The target is Immunity protein 30, from Pseudomonas.

Target sequence: MNRTEEELREEVANLGDYDAAAEALRQLKHLNKAVAEHLAVDILRSNKGDEYFQASAFETLYSMNFHKGIELIRNPPECLNTATLSTMIECITEDSGIAMDRPEVLEAAKILKEIIRHLDAEKNLRMKGTIDWFLETYPNIRAFQQHR

Starting minibinder sequence: MSEEDALRMALRRLERLQDRGEEMLQGPPAYQKAMKRYFKNIADSLKTLPGSPDARDTVAQLEILEELVGEEVLEFLKEAIKDVEAAWKRARDA

The predicted pose of the binder on its target:
């Protein structure tokens, strides 16, 4: 079913059904990428919807515009929820084979490691698999810290 | 974490893998390793939910996905997503 751009924009703004809004945002990226990027950034910077909607917005942004996704990791929202953080880590860990040599990705990884270092014990435990995989994938950052 | 939240997170992660699946299967060997690690991590997170038959069923599907190779992963993933979506909706509506 092909909805108009206006219908998709309205669905993205409808916070009564976050999964429908996330799907509308994914469809909108194929009709008007610039609008979808703007909405995704606005969702994340304005803390709209629940943490899973925000995580979906980040994933959509990252798939549309790798550079803006990396920028958002390097300058994260002040109130960064656990689902979005996990998605940020997962995205750059999945893509490490093609992205690891980029300075902006290495800088993003350093910022994520700093955020992880300050996670409380409950969040660290909940994200253990994701964190372990990330640290295995980007070992130079971990190796330097272990010398201390 | 609630059953609804855990199943919603698993669903989101599986849908991401489905969207990238062919690219990952055709890409460098690191992508296939990443897929298997991802399935394991999702399964491990769901194993912490006490008393959830839907979580146990989802874990069983993820353990099968960890062992599949090639295009079989994508076909099984499609069916797993349908089952997990139904499980999430049951938890949401309960």
């Amino acid at each position: 079913m092909n909805r108009t751009e206006e219908e998709l924009r309205e669905e993205v703004a409808n916070l009564g059904d976050y999964d429908a809004a996330a799907e509308a945002l994914r469809q909108l990226k194929h009709l008007n990428k610039a609008v979808a990027e703007h909405l995704a950034v606005d969702i994340l910077r304005s803390n709209k919807g629940d943490e899973y909607f925000q995580a979906s917005a980040f994933e959509t942004l990252y798939s549309m515009n790798f550079h803006k996704g990396i920028e958002l990791i390097r300058n994260p929202p002040e109130c960064l929820n656990t689902a979005t953080l996990s998605t940020m880590i997962e995205c750059i860990t999945e893509d490490s084979g093609i992205a690891m040599d980029r300075p902006e990705v290495l800088e993003a990884a350093k910022i994520l490691k700093e955020i992880i270092r300050h996670l409380d014990a409950e969040k660290n435990l909940r994200m253990k698999g994701t964190i372990d995989w990330f640290l295995e994938t980007y070992p130079n950052i971990r190796a330097f810290q272990q010398h201390r | 974490m609630s059953e609804e939240d855990a199943l919603r997170m698993a669903l989101r992660r599986l849908e991401r893998l489905q969207d990238r699946g062919e690219e990952m299967l055709q890409g460098p060997p690191a992508y296939q390793k990443a897929m298997k690690r991802y399935f394991k991590n999702i399964a491990d997170s769901l194993k912490t939910l006490p008393g959830s038959p839907d979580a146990r069923d989802t874990v069983a599907q993820l353990e099968i996905l960890e062992e599949l190779v090639g295009e079989e992963v994508l076909e099984f993933l499609k069916e797993a997503i349908k089952d997990v979506e139904a499980a999430w909706k049951r938890a949401r509506d309960a």

All structures and binding outcomes here are computed predictions, not measurements.

The first trial substitutes Y to V at position 38, in the binder's second helix, where the tyrosine hydrogen bonds to target E90 and rests against E90 and E94. Predicted binding moves upward, and this variant becomes the running best. V38 sits against target E94 and W133, and elsewhere binder P28 reaches target I98. A compact, nonpolar side chain may suit the neighborhood of W133 well enough to outweigh the lost hydrogen bond.

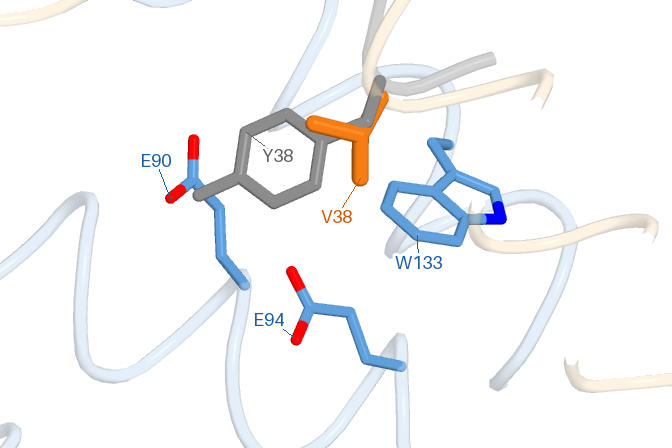
Y to V at position 38, with the old side chain in gray, the new one in orange, and target E90, E94 and W133 in blue. Only one of the repeated predictions is pictured each time, with dashes for its possible hydrogen bonds; the text follows the consensus of the predictions, so the two can differ.

Trial 2 is R to V at position 8, in the first helix. The arginine forms salt bridges with target D19 and D50 and lies against Y52. Once valine is introduced, the design is predicted to be a far weaker binder, and the substitution is dropped. No reliable bound arrangement emerges. A short, uncharged side chain cannot pair with either aspartate, which is the likely cost.

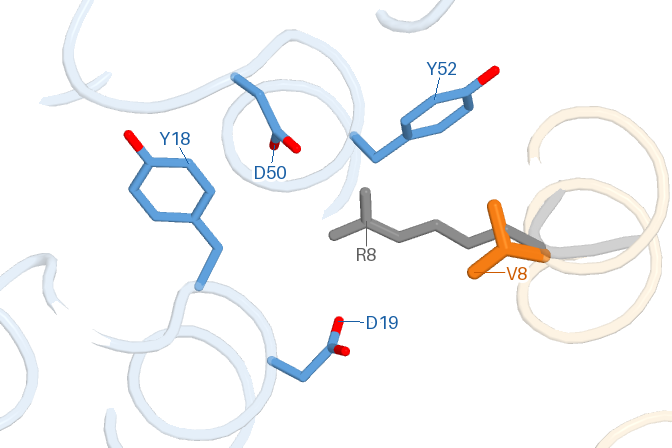
R to V at position 8, laid onto the earlier design's pose, with target Y18, D19, D50 and Y52.

Trial 3 replaces the same salt-bridging arginine, with R to L at position 8. After this substitution, the binder is expected to show a large loss in affinity relative to the running best, so arginine stays. The binder's placement is again uncertain. Leucine reaches farther than valine, but extra nonpolar surface apparently cannot stand in for charge.

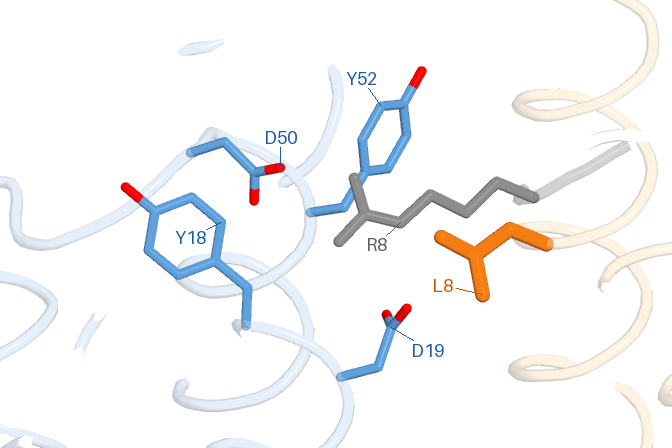
R to L at position 8, beside target Y18, D19, D50 and Y52.

Trial 4 moves along the first helix to make R to L at position 20, where the arginine pairs with target D95. With leucine in place, the target is predicted to be engaged far worse than by the running best, which stands. The variant finds no convincing position on the target, plausibly because an acidic patch has lost its positive partner.

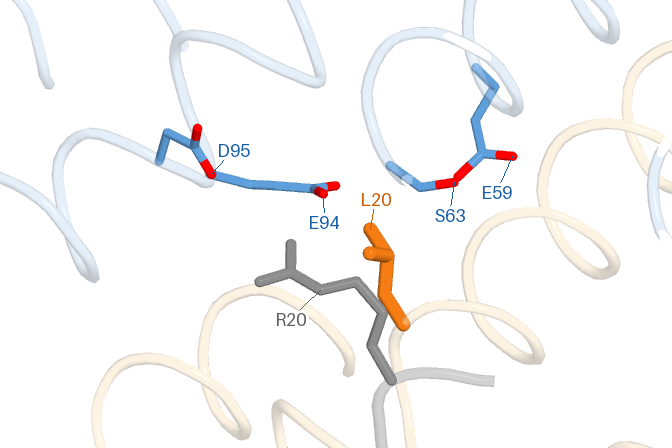
R to L at position 20, with target E59, S63, E94 and D95.

Trial 5 is R to K at position 8, replacing the arginine that bridges target D19 and D50 and touches Y52. Under this substitution, modelled binding is better, and K8 joins V38 in the running best. Lysine keeps the D19 salt bridge and the Y52 contact while giving up D50. Binder R12 also gains contact with target A55 and a salt bridge to E59. Keeping the positive charge probably separates lysine from valine and leucine, while its edge over arginine may come from how the neighboring helix turn settles.

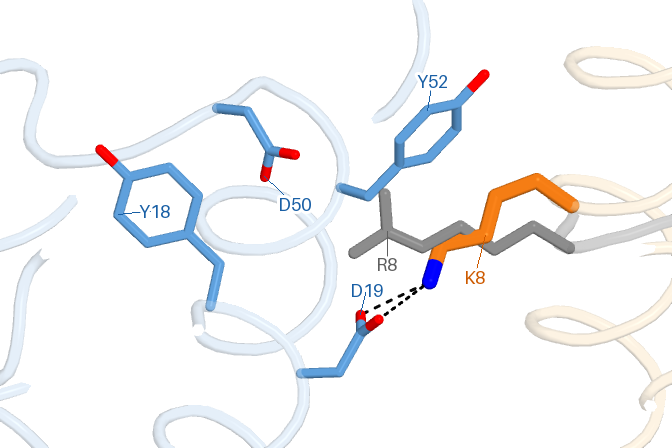
R to K at position 8, near target Y18, D19, D50 and Y52.

Trial 6 makes R to Q at position 20. In the running best, this arginine now pairs with both E94 and D95 of the target. The computed effect on binding is a large reduction, and glutamine is set aside. There is no trustworthy complex to inspect, but the result suggests that a neutral hydrogen bond donor is not enough for two adjacent carboxylates.

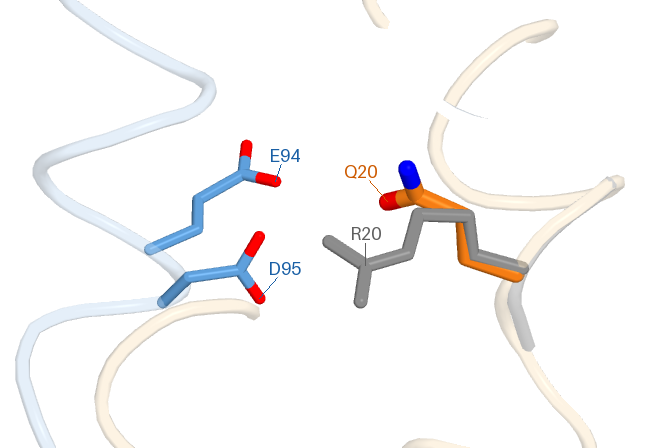
R to Q at position 20, superimposed on the earlier design's pose, with target E94 and D95.

Trial 7 is D to I at position 5, early in the first helix, where the aspartate hydrogen bonds to target Y52. The predicted direction for binding is steeply downward, so D5 remains. Isoleucine still leans on Y52 but cannot make the hydrogen bond, and binder R20 loses its salt bridge to target E94. The polar link may help align the helix in a way that simple packing does not.

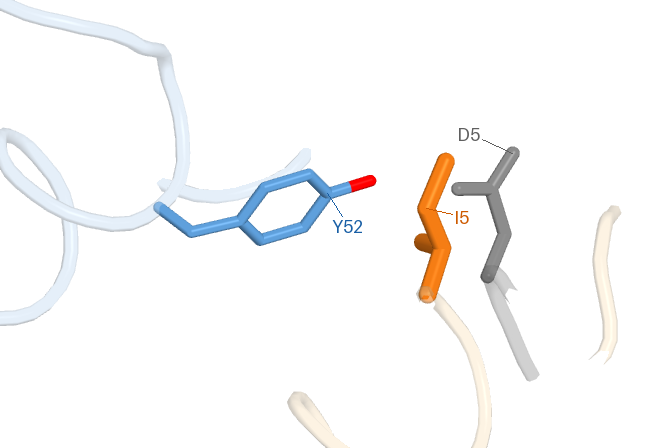
D to I at position 5, next to target Y52.

Trial 8 makes R to W at position 16, in the middle of the first helix. This arginine lies along target E59 and E90 and forms salt bridges with both, as well as with E94. Once tryptophan is introduced, the binder is expected to hold the target much more weakly, so R16 is retained. No dependable binding mode appears. A rigid, neutral ring system is probably a poor match for a cluster of glutamates.

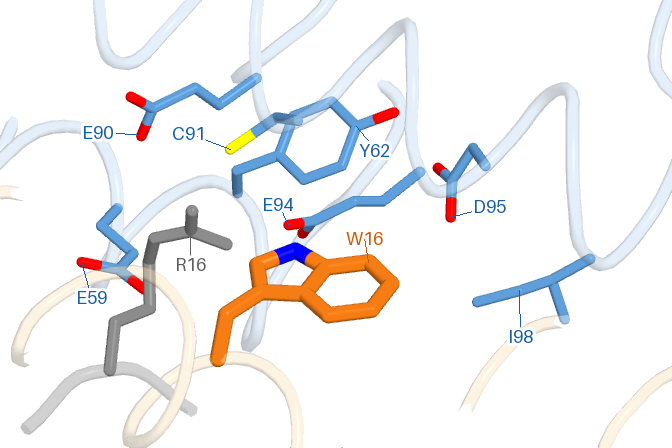
R to W at position 16, among target residues including E59, E90, C91 and E94.

Trial 9 is D to E at position 5, replacing the aspartate that hydrogen bonds to target Y52. After the substitution, predicted affinity falls far below that of the running best, which is unchanged. E5 only grazes Y52, and binder M1 comes away from target R126. Since the charge is the same, aspartate's shorter reach seems to be what places the hydrogen bond.

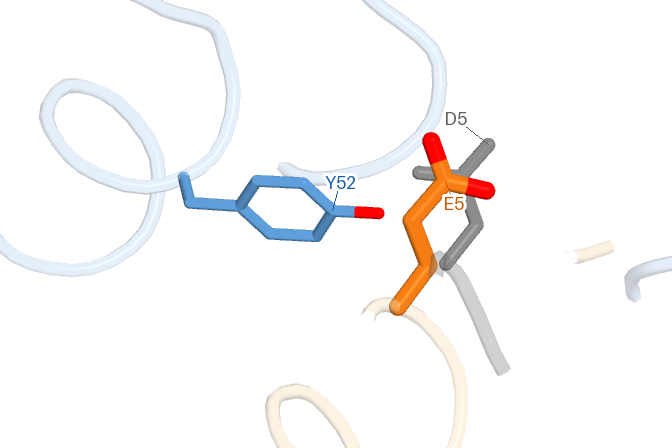
D to E at position 5, with target Y52.

Trial 10 is R to H at position 13, also in the first helix, where the arginine pairs with target E90 and hydrogen bonds to T130. With histidine in place, modelled engagement is much worse than for the running best, and the substitution is discarded. The variant cannot be placed with confidence. Histidine is shorter and mostly uncharged at neutral pH, so it likely cannot maintain the link to E90.

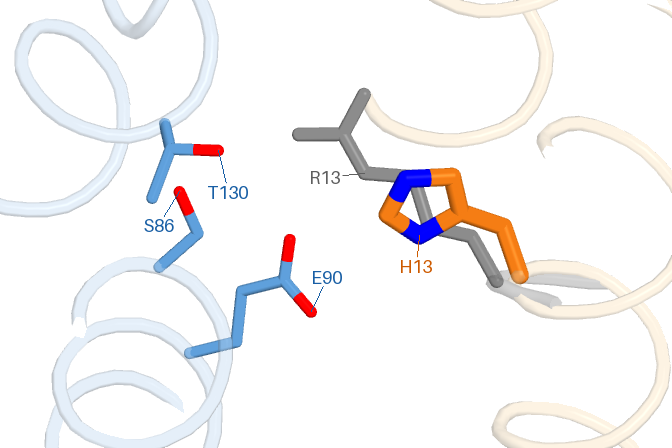
R to H at position 13, with target S86, E90 and T130.

Trial 11 makes M to H at position 24, toward the end of the first helix, where methionine just brushes target E94. Under this substitution, binding is predicted to be far worse, and M24 stays. H24 makes no lasting contact with the target, and the binder shifts, separating its R12 from target A55 and its R13 from target T130. Methionine's faint contact does not explain so large an effect.

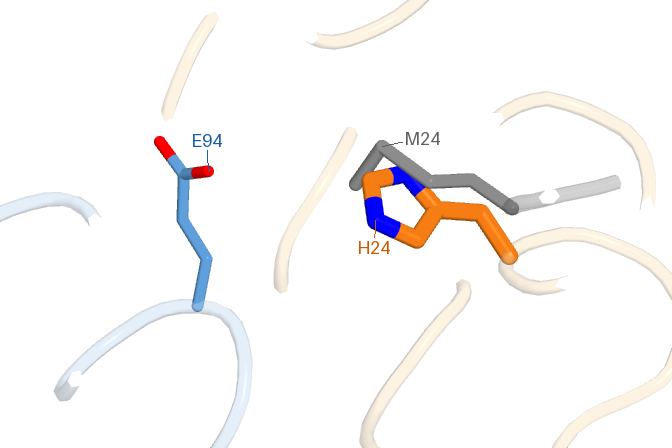
M to H at position 24, near target E94.

Trial 12 is M to Y at position 9, a first-helix residue that nestles against target Y52. The predicted effect, judged against the running best, is a reduction in binding, so methionine is kept. Y9 hydrogen bonds to target E90 instead, while binder R12 loses its packing against target Y52 and A55. The new bond apparently does not repay the loosened fit around Y52.

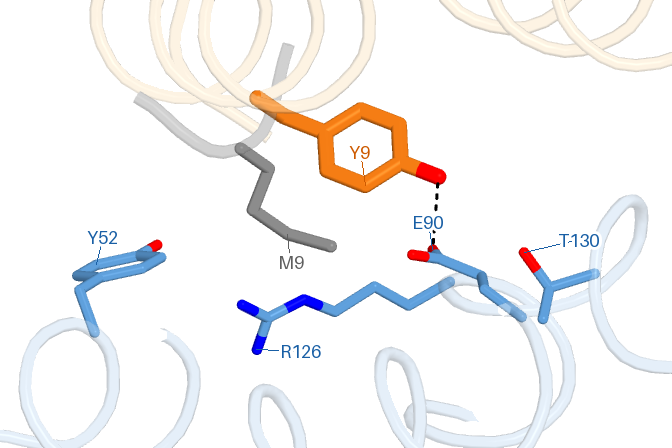
M to Y at position 9, with target Y52, E90, R126 and T130.

Trial 13 makes R to N at position 20, replacing the partner of target E94 and D95. Computed binding heads sharply downward, and the running best holds. No credible docked structure results. Leucine, glutamine and asparagine differ in polarity, yet all lack arginine's charge and reach, which points to those as the properties that matter here.

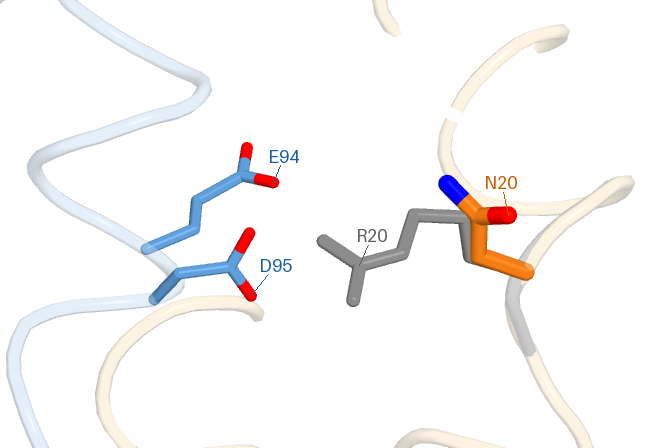
R to N at position 20, overlaid on the earlier design's pose, with target E94 and D95.

Trial 14 is K to D at position 8, where lysine pairs with target D19 and rests on Y52. Once aspartate is introduced, the design becomes a far weaker predicted binder, so K8 stays. Its position on the target is unresolved. Reversing the charge presumably turns attraction to target D19 into repulsion.

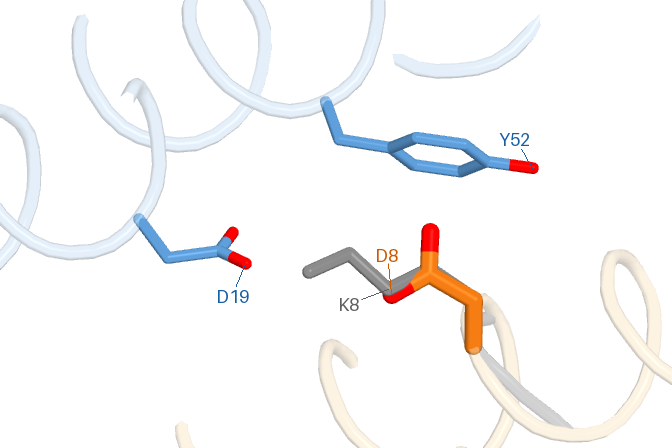
K to D at position 8, laid onto the earlier design's pose, with target D19 and Y52.

Trial 15 turns to the second helix for R to W at position 37. The arginine lies across target W133 and forms a salt bridge with E136. After this substitution, the binder is expected to lose a great deal of affinity, and the tryptophan is not carried forward. No clear bound structure is found. Tryptophan could in principle stack on W133, but arginine offers both packing and a charge for E136, and that combination seems to count.

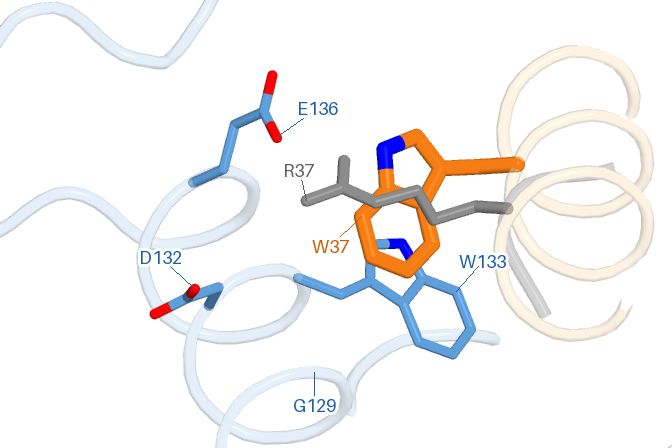
R to W at position 37, with target G129, D132, W133 and E136.

Trial 16 is K to F at position 8, replacing the lysine that contacts target D19 and Y52. With phenylalanine in place, the target is predicted to be engaged far less well, and the running best keeps its lysine. F8 still touches Y52, but the salt bridge is gone and the binder moves, drawing its M9 and R12 off that tyrosine. Even an aromatic partner for Y52 seems unable to replace the positive charge.

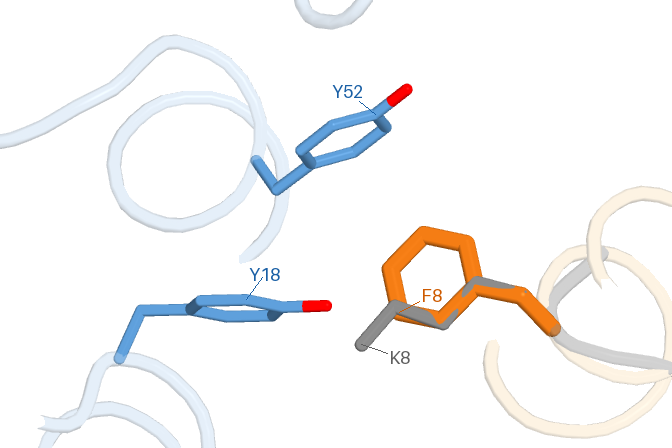
K to F at position 8, with the old binder laid onto the new pose, beside target Y18 and Y52.

Trial 17 makes R to H at position 12, in the first helix. The arginine packs against target Y52 and A55, hydrogen bonds to S56 and the A55 backbone, and pairs with E59. Under this substitution, predicted binding is better, and the variant becomes the running best. H12 keeps the packing against Y52 and A55 and trades the polar contacts for a hydrogen bond to target T87. The binder's own D19 gains a salt bridge to target K29, though it also comes near the like-charged E59, and binder M24 settles against target E94. A compact polar ring may fit this spot well enough to make charge unnecessary.

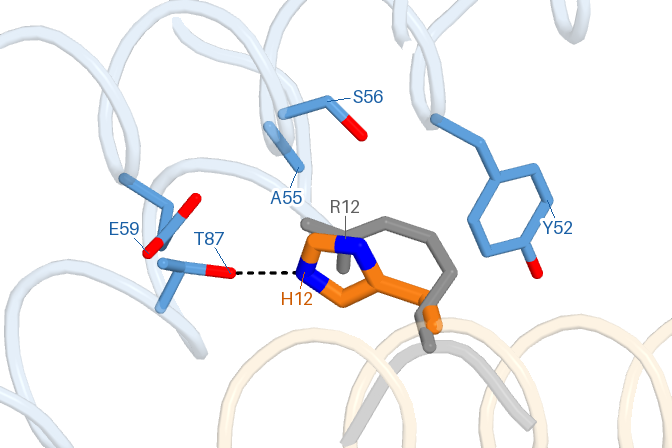
R to H at position 12, with target Y52, A55, S56, E59 and T87.

The best design overall carries Y to V at position 38, R to K at position 8 and R to H at position 12. It is predicted to bind far better than the start, with a confidently modelled interface.

Final sequence: MSEEDALKMALHRLERLQDRGEEMLQGPPAYQKAMKRVFKNIADSLKTLPGSPDARDTVAQLEILEELVGEEVLEFLKEAIKDVEAAWKRARDA

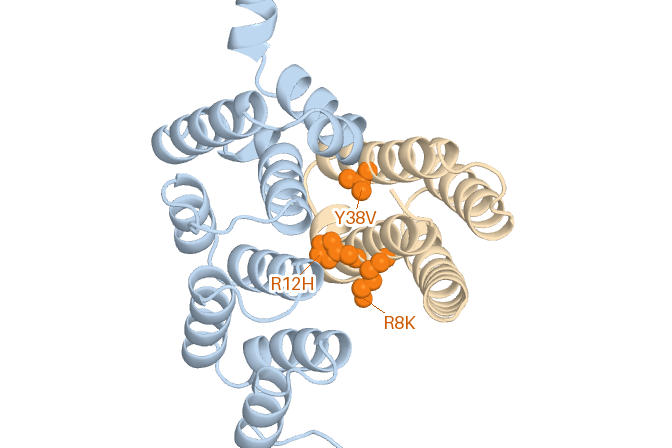
The whole final complex, with the target in pale blue, the binder in pale orange, and side chains that differ from the start as orange spheres.

The predictions favor a binder that meets this target's acidic residues with well-placed positive charge. That means lysine at position 8 for target D19, arginines at 13, 16 and 20 for target E90, E94 and D95, and arginine at 37 for target W133 and E136. Every neutral or acidic replacement tried at these positions sharply lowers predicted binding, so they are poor places for nonpolar groups, rings, amides or a reversed charge.

Elsewhere, the predictions favor fit. Around target Y52, they prefer a short, hydrogen-bonding aspartate at binder position 5, a flexible methionine over tyrosine at 9, and a compact histidine at 12. Near target E94 and W133, they favor methionine over histidine at 24, and a small nonpolar valine over a bulky tyrosine at 38.